User: The target, a DUF1857 family protein from Gammaproteobacteria: MLHFEHTIVINEPRQPAHERIDIESLWKALLFRARYPGHFNPALKCRLLNEQENSFTRVIIAGEMELHDEVTLIPGQEIRTLIDGRHQSMHAESVTRIEQPAPGVLQIRFIYRRDSLGEQGGIDADAYLKSAYVQNDREAVATIREMIAHGWSAAHM

The starting nanobody, numbered sequentially along its chain: EVQLAESGGGLVEPGGSLRLSCAASGRTSGISNMGWGRQAPGKQRELVATISSRGSTYYVDSVKGRFTISRDNAKNTVYLQMNSLKPEDTAVYYCNAVTWSGFIIIGISWGQGTQVTVSS

Where does it sit?

Expert: The binder's CDR3 runs from target R33 and P37, past strand residues I83, M90 and R114, to the helix carrying Y128 and Y133. CDR2 meets target E139 and T143, while the framework covers target I123 and Y128. All structures and outcomes here are computed, not measured.

User: Is the S53->R/Y58->V variant a stronger binder than the starting design?

Expert: Yes, it is predicted to be stronger and becomes the incumbent, the best so far. In CDR2, R53 now grazes target N41 and A43, while position 58 stays out of contact. Elsewhere, binder L47 gains packing on target I123, and binder T50 on target Y128. Neither substitution can be credited alone.

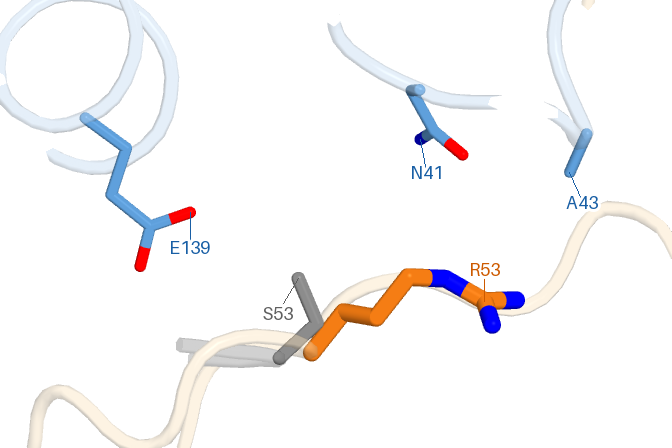
S53->R near target N41, A43 and E139, with the old side chain gray, the new one orange and the target blue. Throughout, dashed lines are the polar contacts of just the one model drawn; a bond that most other predictions lack is treated as absent in the text.

User: Does S101->L reduce the binder's affinity?

Expert: No, it raises the predicted affinity, and this design becomes the incumbent. The CDR3 serine hydrogen-bonds to the backbone of target I61 and A62. Leucine instead nestles against target I60, A62, M65 and L67, and covering that nonpolar patch probably outweighs the lost bonds.

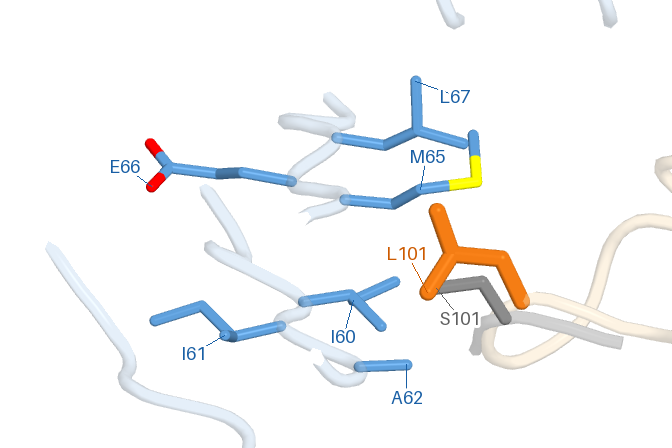
S101->L beside target I60, A62, M65 and L67.

User: Does M34->F/S52->N/I104->L/I108->S strengthen or weaken the complex?

Expert: It weakens the modelled complex sharply. In CDR3, I108 lies against target L117, A125 and Y128, a surface serine hardly reaches, which may be costly. L104 trades target A92 for L67, N52 keeps the hydrogen bond to target E139 but leaves Q135, and F34 has no steady contact.

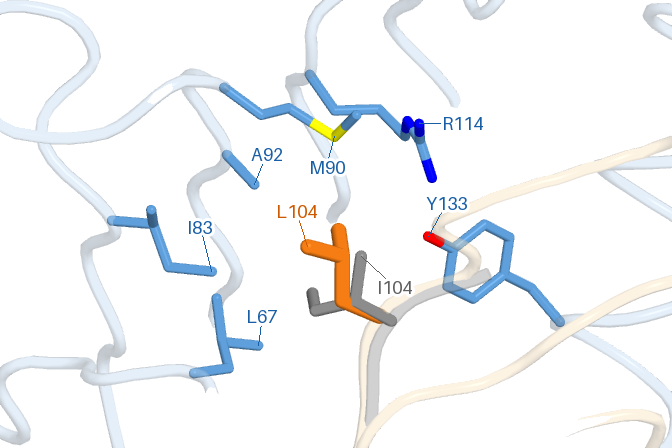
I104->L among target L67, I83, M90 and A92.

User: Quick check on V98->W: gain, loss, or wash?

Expert: A large predicted loss. This CDR3 valine rests on target Y128 and A132, and tryptophan adds L129. However, binder N96 and T50 lose their hydrogen bond and packing, respectively, with target Y128, and binder L47 leaves target I123. The bulky ring probably pushes its neighbours out of place.

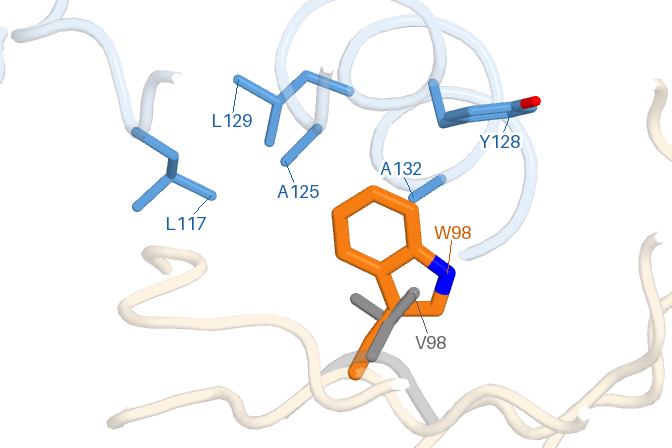
V98->W beside target Y128, L129 and A132.

User: How does binding shift, if at all, with S29->A/I104->M?

Expert: It shifts downward in the prediction. Position 29 in CDR1 only skims the target either way. M104 keeps isoleucine's contacts with target I83, M90 and A92 and adds R114, so the contacts do not explain the drop.

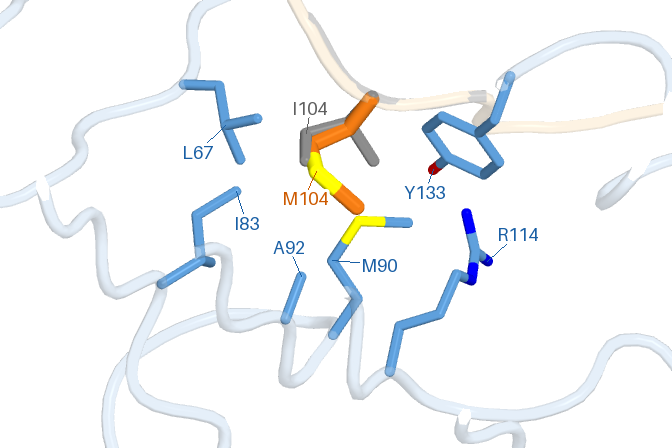
I104->M near target I83, M90, A92 and R114.

User: Is the T57->I variant a stronger binder than the incumbent?

Expert: No, it is predicted to be about equivalent, so the incumbent stays. Neither side chain at this CDR2 position engages the target, and binder S52 loses its packing on target Q135 without evident cost.

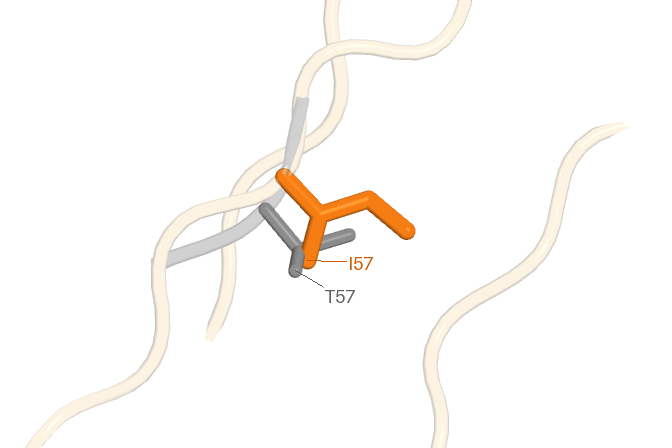
T57->I, with no target residue close enough to be drawn.

User: Does G35->V reduce affinity?

Expert: Yes, the computed affinity falls steeply. The CDR1 glycine only brushes target Y128, whereas valine presses against it. As with V98->W, binder L47, T50 and N96 lose contacts with target I123 and Y128. Glycine's lack of a side chain seems to leave the tyrosine the room it needs.

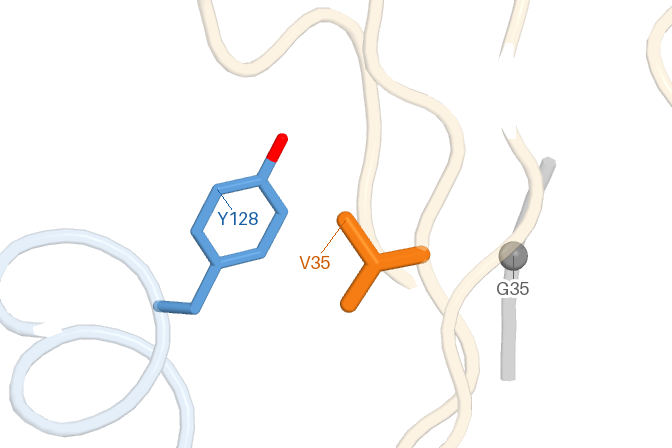
G35->V next to target Y128.

User: Does I105->E strengthen or weaken the complex?

Expert: It greatly weakens the predicted complex. In CDR3, I105 packs against target L129 and Y133 while its backbone hydrogen-bonds to target R114 and Y133. Glutamate loses all of this and touches target M90 instead. A charge is costly to bury, which probably unseats this stretch of loop.

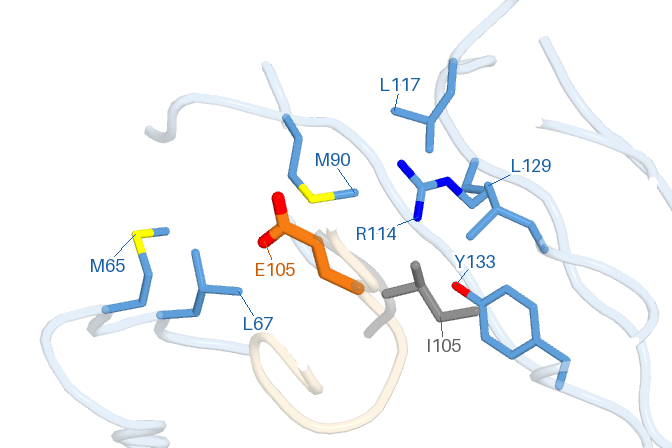
I105->E among target M90, R114, L129 and Y133.

User: R27->M/R53->K/N96->Y/I108->S: gain, loss, or wash?

Expert: A heavy loss in the model. Y96 still touches target Y128 but lacks asparagine's hydrogen bond, and S108 again gives up isoleucine's nonpolar packing. M27 leaves target A62, and K53 has no steady partner. The disruption around target Y128 is a plausible cause, though nothing isolates it.

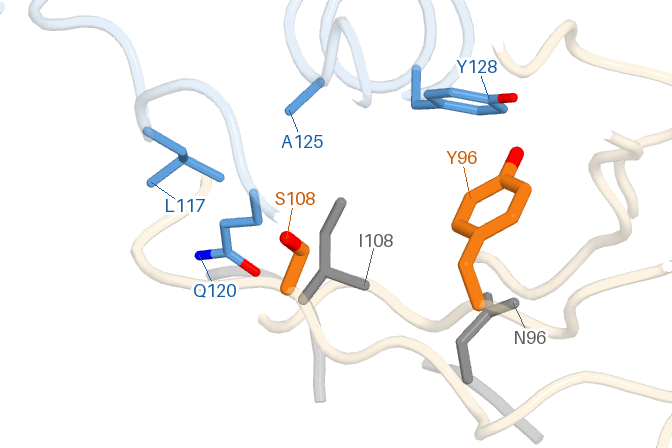
I108->S and N96->Y near target L117, A125 and Y128.

User: How does binding shift with S29->R/S52->N/R54->L/F103->M?

Expert: Predicted binding goes down. In CDR3, F103 spreads its ring across target R33, P37 and R58, while methionine keeps only R33. In CDR2, L54 gives up arginine's hydrogen bond to target T143 and salt bridge with E146. N52 preserves serine's contacts and R29 stays peripheral, so positions 103 and 54 are the likelier causes.

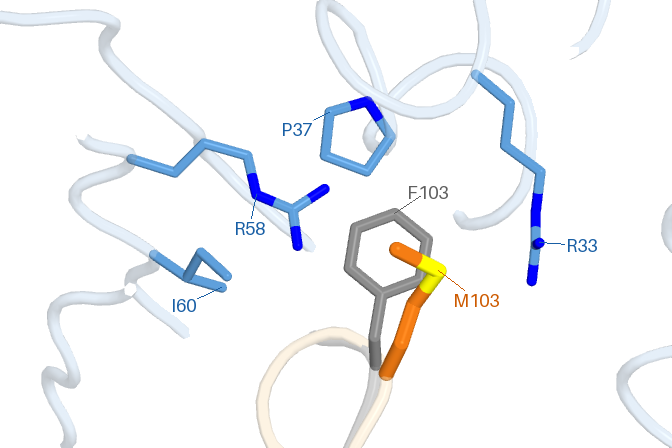
F103->M beside target R33, P37 and R58.

User: Is S52->A/G102->K/I105->T/G107->H a stronger binder than the incumbent?

Expert: No, it is predicted to be far weaker, and the model cannot place it reliably, so its new contacts are unknown. Alanine lacks the hydroxyl that bonds S52 to target E139, and threonine is smaller and more polar than I105. Replacing the CDR3 glycines, near target L44, I60 and L117, might also crowd the loop.

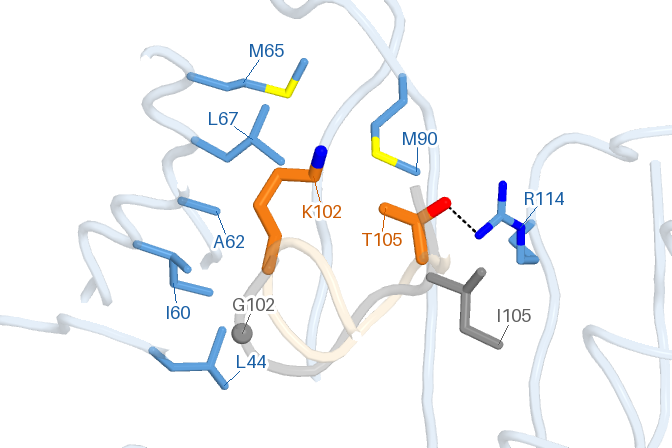
I105->T and G102->K near target L44, I60, M90 and R114.

User: Does N33->W/R53->G/R54->D/G102->F reduce affinity?

Expert: Yes, expected affinity drops severely, again with no trustworthy placement. Swapping the CDR2 arginines for glycine and aspartate could repel target E139 and E146. Large rings may also fit poorly where binder N33 meets target Y128 and binder G102 skirts target L44 and I60. These possibilities cannot be separated.

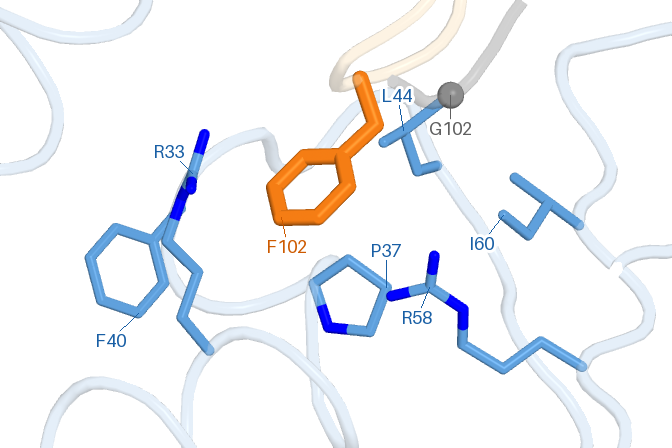
G102->F near target F40, L44 and I60.

User: Does R54->H/W100->I strengthen or weaken the complex?

Expert: It weakens the modelled complex considerably. W100 in CDR3 spans target A132, Y133 and N136, while isoleucine reaches only N136. H54 hydrogen-bonds to target E139 but loses T143 and E146. Binder F103 also leaves target P37, and binder I106 leaves target M65, suggesting a wider shift.

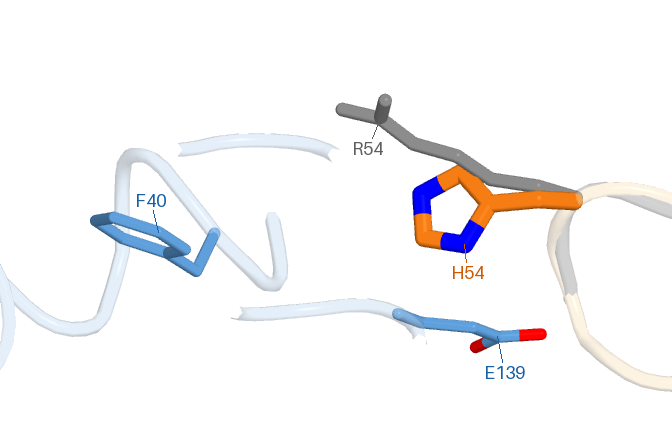
R54->H near target F40 and E139, with the old binder laid onto the new pose.

User: R27->F/R54->H: gain, loss, or wash?

Expert: A predicted wash, so the incumbent stays. In CDR1, F27 keeps target A62 and adds M65, while H54 again loses target T143 and E146. Either arginine's polar contacts are dispensable or F27 compensates. This points toward W100->I in the previous loss, without proving it.

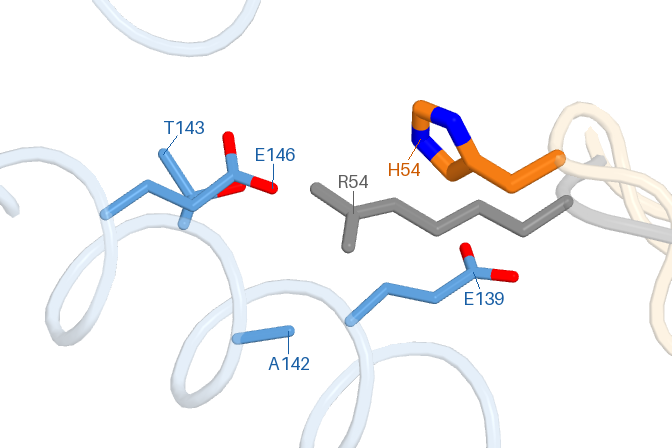
R54->H beside target E139, T143 and E146.

User: How does binding shift with S56->R/W100->A/L101->E/I105->F?

Expert: It shifts far downward in the prediction. A100 loses all of tryptophan's packing, and E101 keeps only target A62 from leucine's patch. F105 extends to target A132 and N136 but loses the backbone bond to Y133, while R56 leans on target Q135. The stripped CDR3 packing probably outweighs the additions.

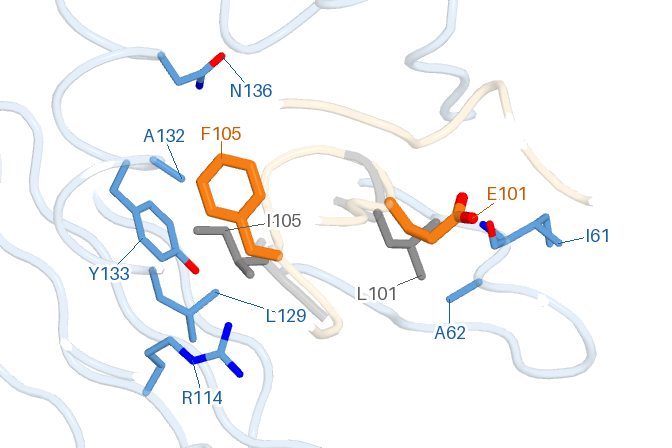
I105->F and L101->E near target A62, R114, L129 and Y133.

User: Is R27->Y/S29->A/S56->P/L101->N a stronger binder than the incumbent?

Expert: Yes, it is predicted to be stronger and becomes the incumbent. Y27 lies on target A62 and G63, A29's backbone bonds to target N41, and P56 just brushes target Q135. N101 keeps only target I60, and binder W100 leaves target A132 and Y133. However, binder G102 gains a backbone bond to target R33, and binder F103 adds target A34 and I60. The loop appears to resettle favorably, though no single substitution earns the credit.

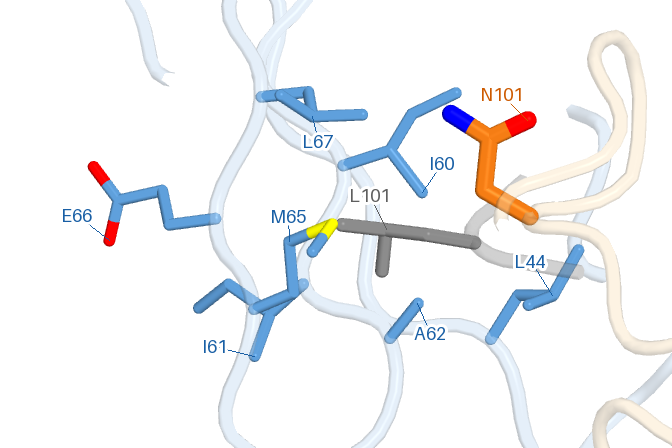
L101->N beside target I60, A62, M65 and L67.

User: Does N101->S/F103->G reduce affinity?

Expert: Yes, it cuts the predicted affinity drastically. G103 abandons the ring's packing on target R33, A34, P37, R58 and I60, and binder G102 loses its bond to target R33. S101 bonds to the backbone of target I61, much as in the starting design, so the missing ring is the likelier cause.

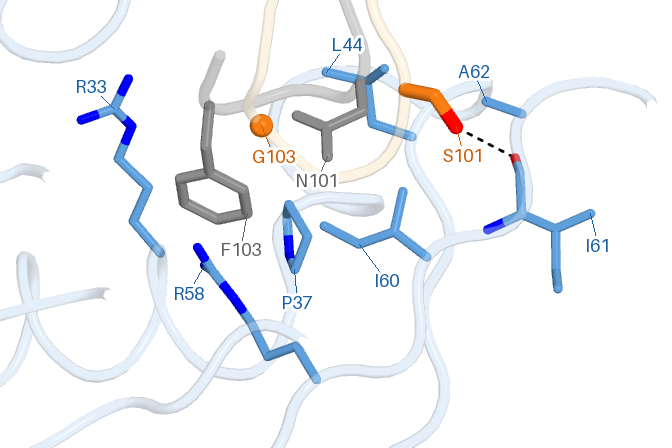
F103->G and N101->S near target R33, P37, R58, I60 and I61.

User: Which design is best overall?

Expert: The one carrying R27->Y/S29->A/R53 from S53->R, along with S56->P/Y58->V/S101->N. It has a confidently modelled interface and is predicted to bind far better than the start: EVQLAESGGGLVEPGGSLRLSCAASGYTAGISNMGWGRQAPGKQRELVATISRRGPTVYVDSVKGRFTISRDNAKNTVYLQMNSLKPEDTAVYYCNAVTWNGFIIIGISWGQGTQVTVSS

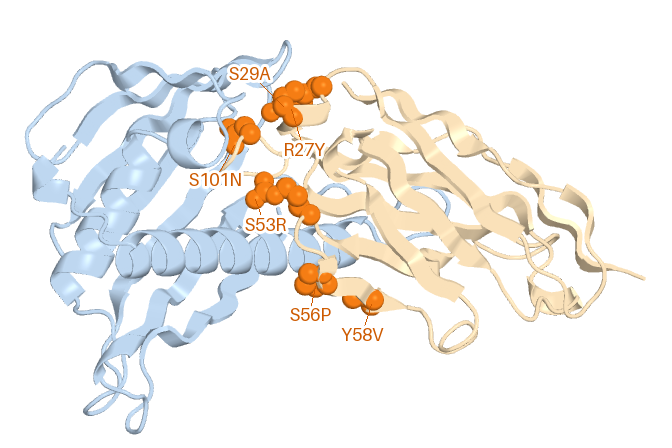
The whole final complex, with the target pale blue, the binder pale orange and side chains that differ from the start as orange spheres.

User: What does this target want from a binder?

Expert: The predictions favor a largely nonpolar CDR3. The clearest case is binder I105, packed against target L129 and Y133 with its backbone bonded to R114 and Y133. Designs with several substitutions also support an aromatic F103 over target R33, P37 and R58, a broad W100 by target N136, I104 against target I83 and M90, and I108 against target L117 and Y128.

Around target Y128, they favor a close fit from small residues: binder G35, V98 and the hydrogen-bonding N96. In CDR2, the best design sets S52, R53 and R54 against acidic target E139 and E146, although H54 is tolerated alongside F27. Binder position 101 accepts leucine or, with accompanying substitutions, asparagine.

The predictions argue against bulk at binder positions 35 and 98 and glutamate at 105. Less certainly, they discourage shrinking 100, 103 or 108 and replacing G102 with a large side chain.